The target is the damage-inducible protein DinB from Alphaproteobacteria, possibly just one domain of it.

Target sequence: MLLAADHVRLLARYNAWQNAQVMRAVDGVSLKLLTEDHGAFFGSILGTLNHILWADRLWLHRFGAKVATPEGSMEASTTLTPTGAAWSAERFATDGALRLWARDLHSIDLTGDLRWFSAVKGAEVSRPMALCVTHFFNHQTHHRGQVHAMLTRAGLPAPVTDLVFMPEEAQ

The site spans helices, loops and a short strand, at target residues 61–66, 100–116 and 129. The binder is a nanobody, numbered sequentially along its chain like the target.

Starting nanobody, the first lead: QVQLVESGGGLVQAEGSLRLSCLVSGDVEYVMIMGWYRQAPGKQREFVARIISSGIISYADSVRGRFTISKDNSKKTLYLQMGSLQPEDTAVYYCRLKNGLDYWGQGTQVTVSS

A model of the two together, with the target as the first chain:
């Protein structure tokens, strides 16, 4: 078994915990600073945050979560939301949908493949469901690392990233 | 309240075909997953095929190319077209509907003789 449902729930909680810290770090920060090109793969803080949000919505839609496909292409993903405040609101809603999807996840839902039409390849693509879900969280962490570096460089607060220090939720 | 009733099972010779149907009764607001699962004697229930709310269809490797899942929303019916049946496909086949709650049918027996 590549991935257990409880592991998915843990990663969904970690994702929300990380994003909440980023929301606080960018709260009240000027759009100029958030869109400034730091040389990252997607250029800026907001650009990178938008790309993560775009990709997360696309994958959640594919997984059957109650999330619409994101507007625009991957190439335009960096402009998905126009401001830090807009990003925060849409990220918060998306994290909620992710947590609800993960809450109701059963081990059998992670079996089999996931098939979808890939615009990039112009064809149907099939990959193991568990691999797709693993990729989803790996992708978030990769780009959040880029955001963490940009926040630190800009003198803004950066997230506490060590999963082992994530607060327990009340039952 | 949602109920699922499977039909179309039976005894069939190897390389034969069967079509399973699952009638959904009751009102369902949002369907996350509709799918077919099976359980052979002494084994755990296993995934066969599913349709996710996004329209994405998935199959277990063991049935890919031989089985086709489909649905007819107007008839509130889920189908499993099974072709090139083998003795290893012998199992009770269950219809599933997930919308936050998990609903299962009573199952229909499929027996494939060699």
């Amino acid at each position: 078994m590549l991935l257990a449902a409880d592991h998915v729930r843990l990663l969904a909680r970690y994702n929300a915990w990380q994003n909440a810290q980023v929301m606080r770090a960018v709260d009240g920060v000027s759009l100029k600073l958030l869109t400034e090109d730091h040389g990252a793969f997607f250029g800026s803080i907001l650009g990178t945050l938008n790309h993560i949000l775009w990709a997360d919505r696309l994958w959640l839609h594919r997984f059957g979560a109650k999330v619409a496909t994101p507007e625009g292409s991957m190439e335009a993903s960096t402009t998905l939301t126009p401001t830090g405040a807009a990003w925060s609101a849409e990220r918060f809603a998306t994290d909620g949908a992710l947590r609800l999807w993960a809450r109701d996840l059963h081990s059998i839902d992670l079996t089999g493949d996931l098939r979808w039409f890939s615009a990039v390849k112009g064809a149907e693509v099939s990959r193991p469901m568990a691999l797709c879900v693993t990729h989803f969280f790996n992708h978030q962490t990769h780009h959040r690392g880029q955001v963490h570096a940009m926040l630190t460089r800009a003198g803004l607060p950066a997230p506490v990233t060590d999963l082992v220090f994530m607060p327990e939720e009340a039952q | 309240q949602v109920q699922l009733v499977e039909s179309g099972g039976g005894l069939v010779q190897a390389e034969g075909s069967l079509r399973l149907s699952c009638l959904v009764s009751g009102d369902v607001e949002y369907v996350m997953i509709m799918g077919w699962y099976r359980q052979a004697p002494g084994k755990q229930r296993e995934f066969v095929a599913r349709i996710i709310s996004s329209g994405i269809i998935s199959y277990a490797d063991s049935v890919r190319g031989r089985f086709t899942i489909s649905k007819d929303n107007s008839k509130k019916t889920l189908y499993l077209q099974m072709g090139s049946l083998q003795p290893e496909d012998t199992a009770v086949y269950y219809c599933r509907l997930k919308n936050g709650l998990d609903y299962w049918g009573q199952g229909t027996q499929v027996t494939v003789s060699s």

All structures and binding outcomes here are computed, not measured.

## Trial 1

In the binder, Ile33Lys changes a CDR1 residue grazing target Asp109, and Ser54Gly removes a CDR2 hydrogen bond to target His61's backbone. How does binding compare with the starting design's?

Result: It is predicted to be worse, with no reliable pose. The lost bond may matter, but the two mutations cannot be separated.

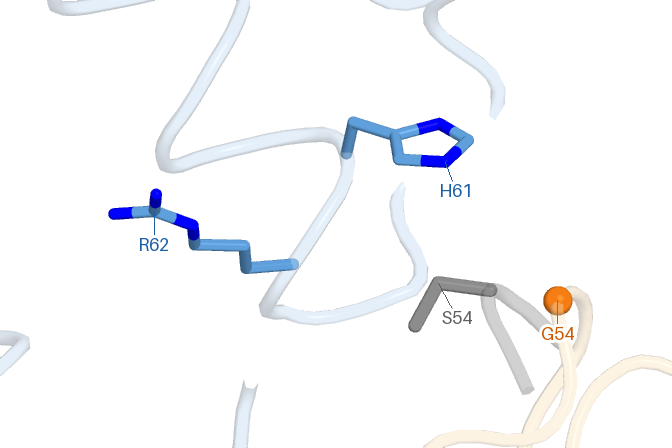
Ser54Gly near target His61 and Arg62, overlaid on the earlier pose, with the old side chain gray, the new orange and the target blue. Dashes in these pictures mark polar contacts in a single prediction; the description keeps to bonds found in a majority of the models.

## Trial 2

Ile56Leu alters CDR2 packing against target Arg62, Leu114, Arg115 and Trp116. Asp102Ser changes a CDR3 residue brushing target His106. Do they leave binding intact?

Result: Yes, and predicted binding improves, making this the current lead. Leu56 keeps all those partners except Arg115, Ser102 still brushes His106, and binder Tyr30 gains a hydrogen bond to target Ala65's backbone. Leucine may fit better, or shedding a charge near the target's aspartates may help.

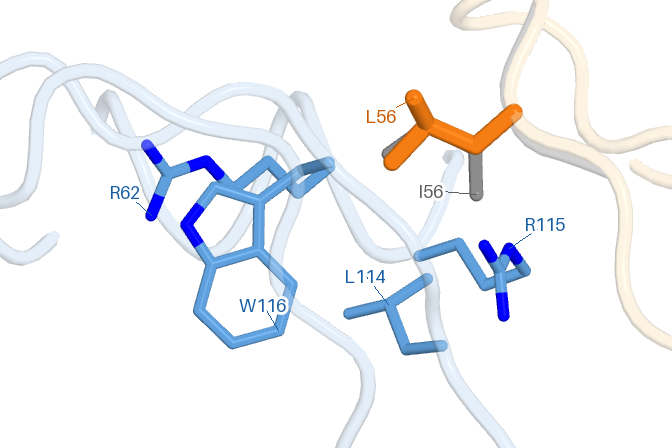
Ile56Leu beside target Arg62, Leu114, Arg115 and Trp116.

## Trial 3

Arg50Ser removes CDR2 hydrogen bonds to the backbone of target Thr111 and Asp113. Tyr59Leu replaces a residue in slight contact with Asp113. Do they reduce affinity?

Result: Yes, predicted affinity falls sharply and no dependable pose emerges. Serine is probably too short to reach that backbone, though Leu59 may contribute.

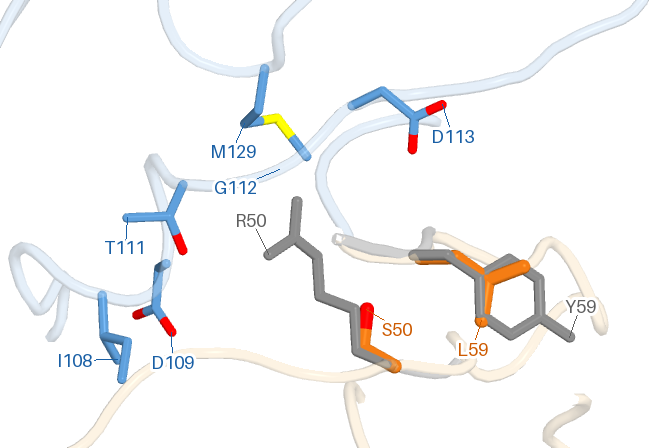
Arg50Ser and Tyr59Leu near target Thr111 and Asp113, overlaid on the earlier pose.

## Trial 4

Met32Ile changes a CDR1 residue lightly touching target Gly64, Ala65 and Trp101. Would you regret ordering it?

Result: Probably, since predicted binding worsens. Ile32 packs against Gly64 alone, and binder Tyr30 loses its bond to Ala65. Packing grows at target His106 and Ile108, but binder Asp61 approaches the like-charged target Asp113. A short, branched side chain may lack the reach needed here.

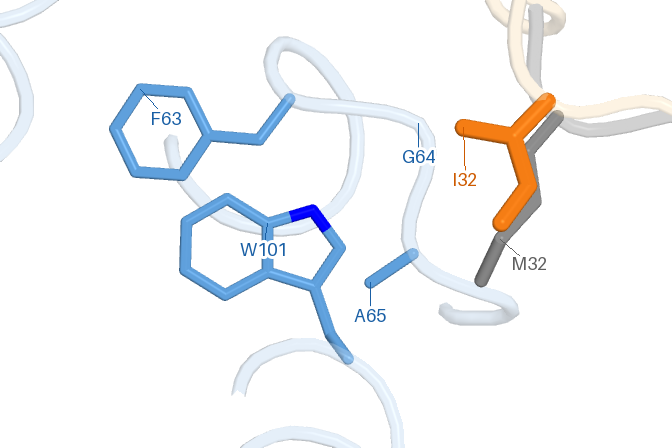
Met32Ile beside target Gly64, Ala65 and Trp101.

## Trial 5

Leu56Tyr enlarges a residue resting on target Arg62, Leu114 and Trp116, while Ser102His enlarges one grazing target His106. How does binding compare with the current lead's?

Result: It is predicted to be far worse, and the placement is uncertain. Either ring could crowd its surroundings.

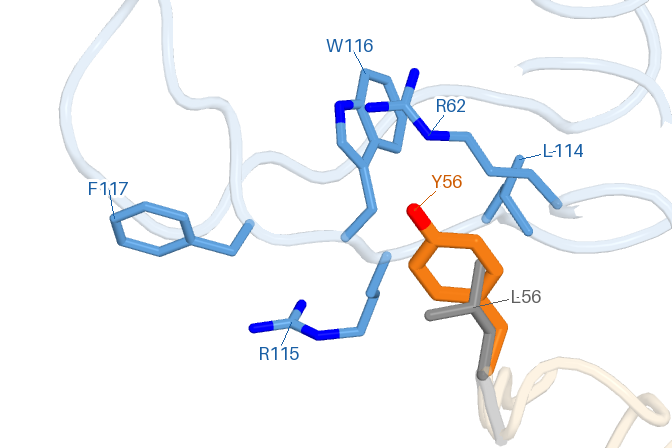
Leu56Tyr near target Arg62, Leu114 and Trp116, overlaid on the earlier pose.

## Trial 6

Arg50Tyr replaces the arginine bonded to the backbone of target Thr111 and Asp113. Ile57Tyr changes a CDR2 residue skimming target Arg115. Does binding stay intact?

Result: No, it is badly impaired in the prediction, with no credible pose. Tyrosine probably cannot reproduce arginine's hydrogen bonds, although neither mutation is isolated here.

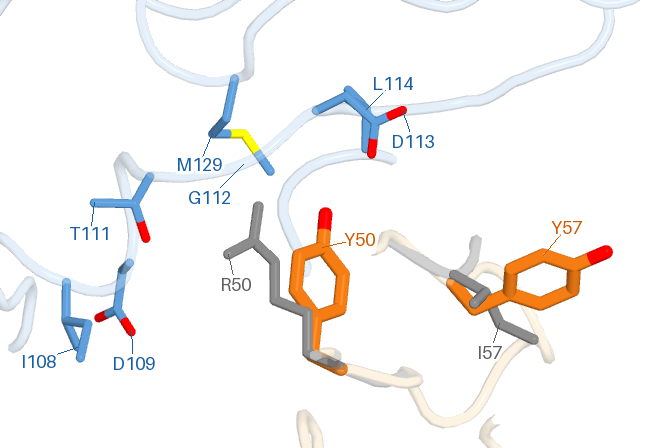
Arg50Tyr and Ile57Tyr near target Thr111 and Asp113, overlaid on the earlier pose.

## Trial 7

Tyr30Lys replaces a CDR1 residue that bonds to the backbone of target Gly64 and Ala65 and lies against Lys66. Gly100Leu adds bulk in CDR3, where glycine brushes target Asp104. Does affinity drop?

Result: Yes, computed affinity drops steeply and the pose is unresolved. The new lysine may repel Lys66, or the loop may need glycine's flexibility.

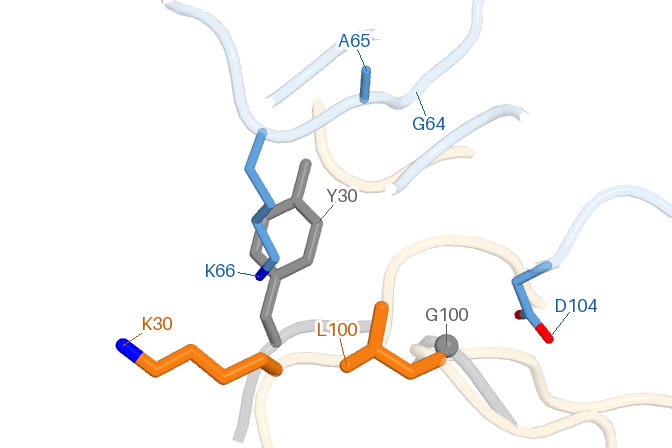
Tyr30Lys and Gly100Leu with target Gly64, Ala65, Lys66 and Asp104.

## Trial 8

Met32Gln makes the light contact with target Gly64, Ala65 and Trp101 polar. Ser102Pro stiffens the loop beside target His106. Would you regret this pair?

Result: Probably, as modelled binding weakens. Gln32 only grazes Gly64 and Trp101, while Pro102 packs on His106. Binder Ser58 gains a bond to target Arg115's backbone, binder Ser54 loses one to target Arg62's, and binder Asp61 again nears target Asp113. These mixed changes offer no clear explanation.

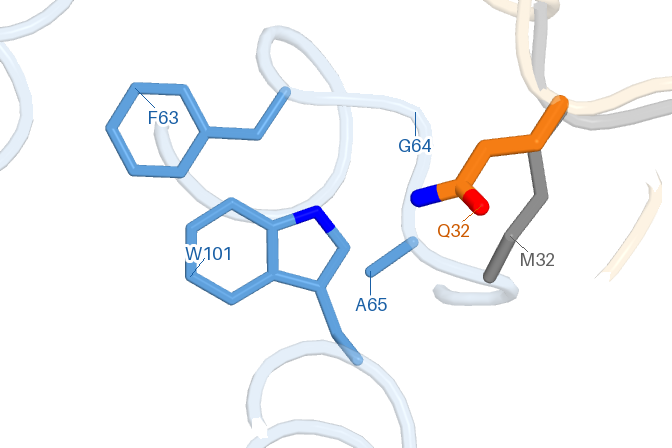
Met32Gln beside target Gly64, Ala65 and Trp101.

## Trial 9

In CDR3, Arg96Ser removes a salt bridge to target Asp109, and Gly100Phe puts a ring where glycine skims target Asp104. How does binding compare with the current lead's?

Result: It is expected to be much worse, without a trustworthy pose. The lost charge pair and the added bulk are both plausible causes.

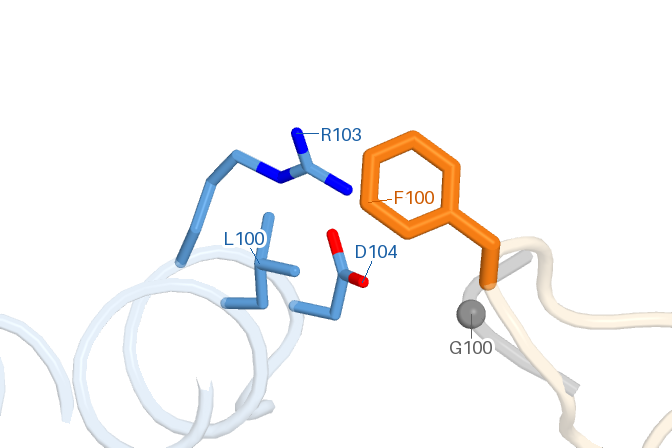
Gly100Phe near target Leu100, Arg103 and Asp104, overlaid on the earlier pose.

## Trial 10

Arg50Tyr now comes alone, replacing the hydrogen-bond donor to the backbone of target Thr111 and Asp113. Does it leave binding intact?

Result: No, predicted binding suffers greatly and no convincing pose remains. This mutation could thus account for trial 6 by itself. Arginine's long reach and multiple donors probably suit these backbone carbonyls.

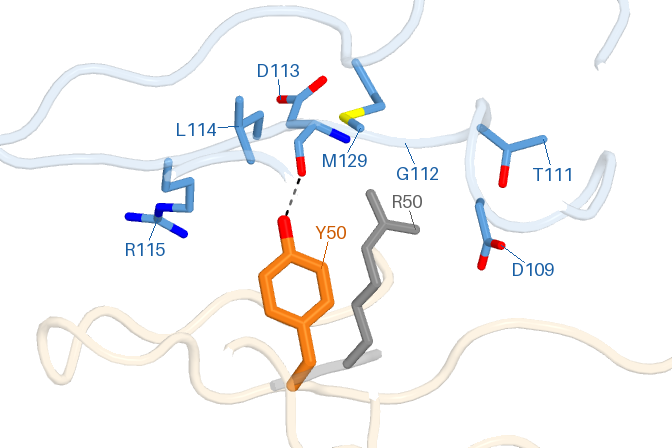
Arg50Tyr with target Thr111, Gly112 and Asp113.

## Trial 11

Ile52Leu reshapes a CDR2 residue loosely touching target Arg62, Phe63, Gly64, Leu114 and Met129. Does it reduce affinity?

Result: No, it raises predicted affinity and joins the current lead. Leu52 packs against Phe63, and binder Ser58 against target Asp113. Moving the branch farther from the backbone probably seats this hydrophobic side chain better on the ring.

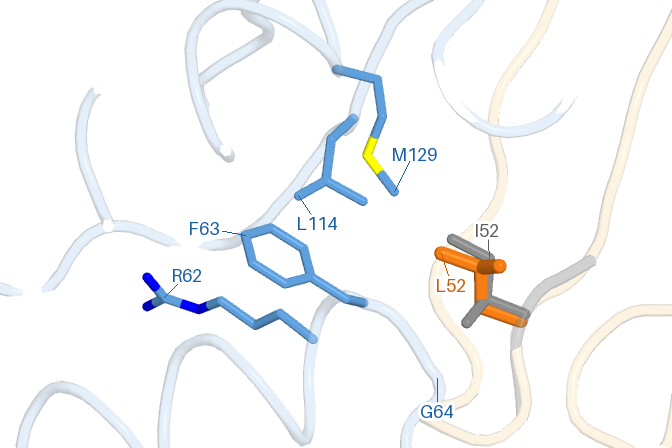
Ile52Leu among target Arg62, Phe63, Gly64, Leu114 and Met129.

## Trial 12

Met32Ile changes a residue now grazing only target Gly64. Lys98Arg replaces a CDR3 lysine that bonds to target Asp104's backbone, packs on Asp104 and His106, and forms a salt bridge with Asp109. Would you regret ordering them?

Result: Very likely, since predicted binding is far worse and the pose indeterminate. Met32Ile is the stronger suspect, having already done harm alone.

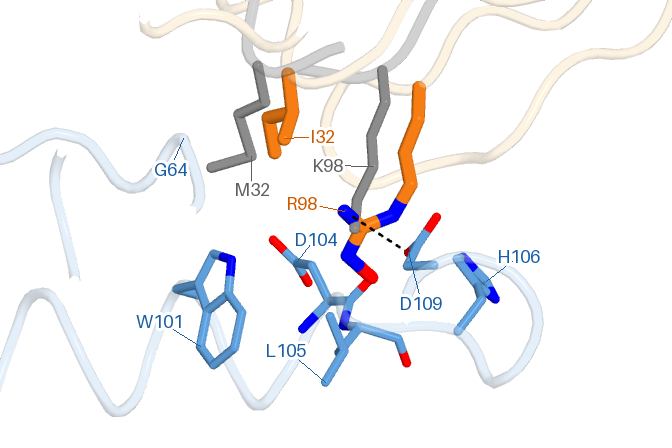
Lys98Arg and Met32Ile with target Gly64, Asp104, His106 and Asp109.

## Trial 13

Lys98Arg, replacing the same lysine between target Asp104 and Asp109, now accompanies Ile33Met, at a residue brushing Asp109. How does binding compare with the current lead's?

Result: It is predicted to be far better, and both mutations carry forward. Arg98 forms salt bridges with both aspartates, bonds to target Trp101's backbone and packs on Leu105. Met33 still only brushes Asp109. Binder Tyr37 gains a bond to Asp109 and Met32 packs on target Gly64 and Leu100, while binder Tyr30 and Tyr59 each lose a hydrogen bond.

Arginine's broad charged tip plausibly suits the paired acids, but trial 12 shows that it guarantees nothing, and Met33 may share the credit.

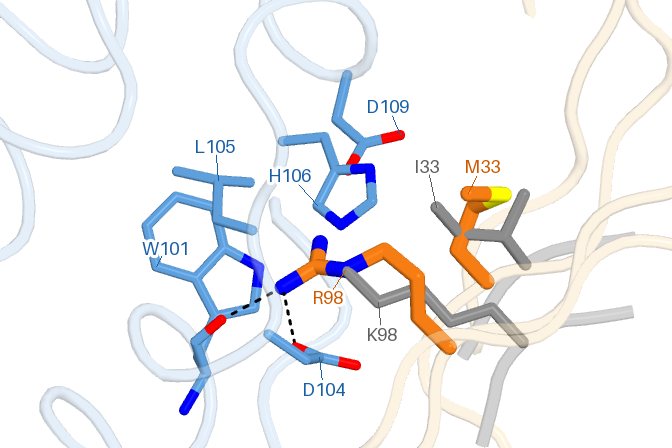
Lys98Arg and Ile33Met with target Trp101, Asp104, Leu105 and Asp109.

## Trial 14

Leu52Glu and Ser102Glu put acids at positions packing on target Phe63 and His106, respectively. Does binding stay intact?

Result: No, modelled binding deteriorates severely, with no settled pose. A charge probably sits poorly against Phe63, and Glu102 may be repelled by the target's aspartates.

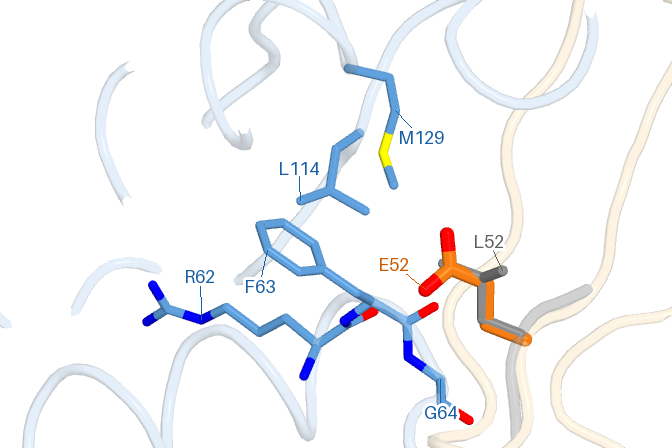
Leu52Glu near target Phe63, Leu114 and Met129, overlaid on the earlier pose.

## Trial 15

Arg50Glu reverses the charge of a residue now bonded to the backbone of target Asp109, Thr111 and Asp113. Leu52Gln makes the contact with target Phe63 polar. Do they reduce affinity?

Result: Yes, predicted affinity plunges and the binder cannot be reliably placed. Glutamate cannot donate arginine's hydrogen bonds, and glutamine probably weakens hydrophobic packing.

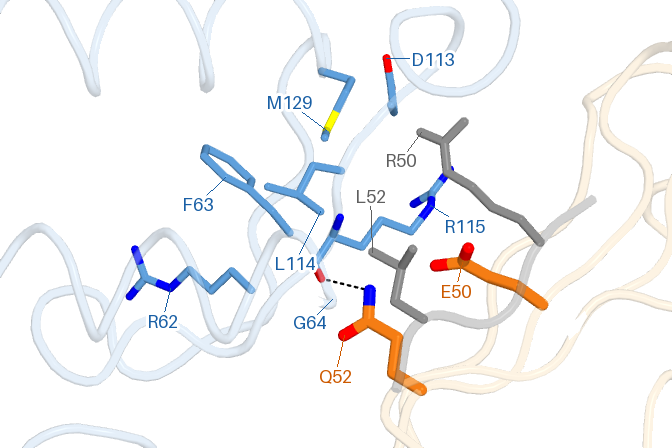
Arg50Glu and Leu52Gln with target Phe63, Asp113 and Met129.

## Trial 16

Leu52Ser shrinks the residue against target Phe63. Ser54Glu replaces a serine that packs on target His61 and bonds to Arg62's backbone. Would you regret this order?

Result: Very likely, as computed binding is much worse. The pose shifts, leaving Ser52 without a stable partner and Glu54 just grazing His61. Binder Met33 takes over Phe63, while CDR1 loses contacts with target Ala65 and Leu100. Leu52 and Ser54 may together have held the binder in register.

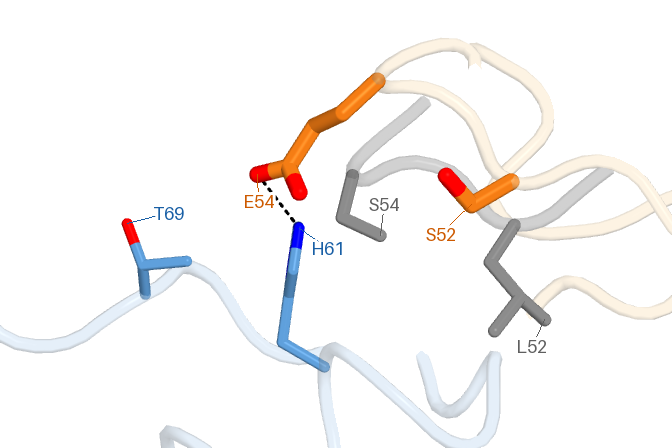
Ser54Glu and Leu52Ser with target His61 and Thr69, the old binder overlaid on the new pose.

## Trial 17

Met32Tyr puts a ring where methionine packs on target Gly64, Leu100 and Trp101. Ser53Gly removes a CDR2 hydrogen bond to Gly64's backbone. How does binding compare with the current lead's?

Result: It is predicted to be better, so this becomes the current lead. Tyr32 packs against target Ala65, Leu100, Trp101 and Asp104. Gly53 merely brushes Gly64, but binder Tyr30 regains its bond there, while binder Gly100 loses one to target Arg103. The ring may cover this patch more fully than isoleucine or glutamine could, though its effect is not isolated.

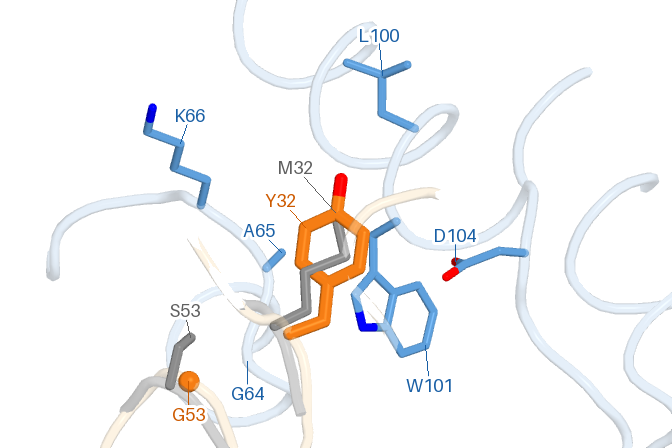
Met32Tyr and Ser53Gly with target Gly64, Ala65, Leu100, Trp101 and Asp104.

## Trial 18

Ser54Asp adds charge where serine contacts target His61 and Arg62's backbone. Leu56Ile restores the original residue where leucine packs on target Arg62 and Trp116. Does binding stay intact?

Result: No, predicted binding is far worse. Asp54 bonds to His61 but leaves Arg62, and Ile56 only skims target Arg115. Binder Arg50 loses its bond to target Asp109, and CDR3 loses packing on target His106. Either mutation may have unseated CDR2.

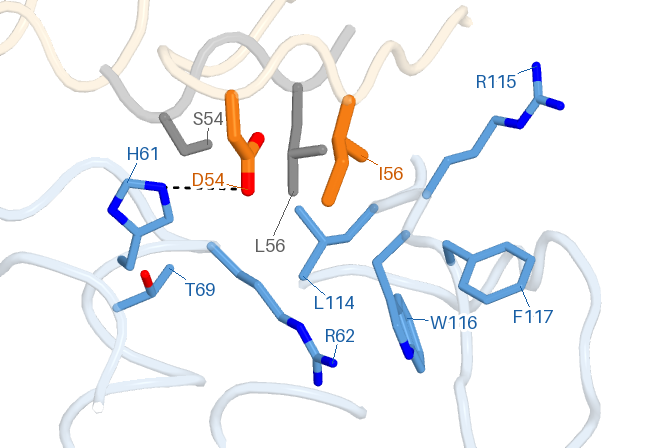
Leu56Ile and Ser54Asp with target His61, Arg62, Arg115 and Trp116.

## What this target wants

The best design comes from trial 17. It carries Met32Tyr, Ile33Met, Ile52Leu, Ser53Gly, Ile56Leu, Lys98Arg and Asp102Ser, and is predicted to bind far better than the start, with a confidently modelled interface.

Final sequence: QVQLVESGGGLVQAEGSLRLSCLVSGDVEYVYMMGWYRQAPGKQREFVARILGSGLISYADSVRGRFTISKDNSKKTLYLQMGSLQPEDTAVYYCRLRNGLSYWGQGTQVTVSS

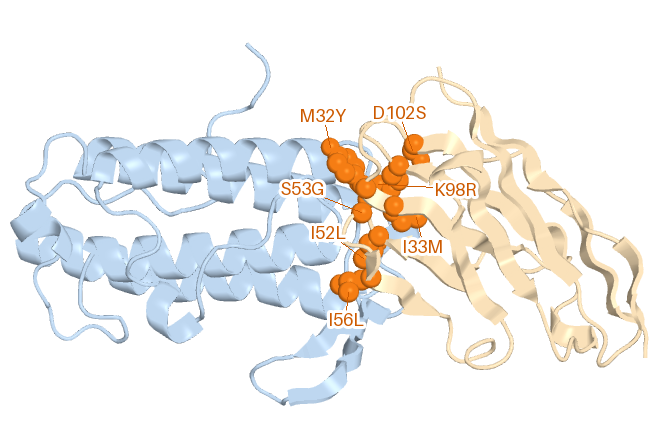
The final complex, with the target pale blue, the binder pale orange and side chains that differ from the start as orange spheres.

The predictions favor arginine at three binder positions: Arg50 bonding to the target backbone at Asp109, Thr111 and Asp113, Arg96 pairing with Asp109, and Arg98 bridging Asp104 and Asp109. They also favor fitted hydrophobic packing, with binder Leu52 on target Phe63, Leu56 on target Arg62 and Trp116, and Tyr32 across target Ala65, Leu100 and Trp101. Binder Tyr30 and the small, polar Ser54 supply hydrogen bonds along the target's 62–65 backbone.

Single mutations give the firmest guidance: prefer leucine to isoleucine at binder position 52, and avoid tyrosine at 50 and isoleucine at 32. Paired mutations argue more tentatively against any other replacement of Arg50 or Arg96, lysine at 30 or 33, polar residues at 52, acids at 54 or 102, and bulk at 100.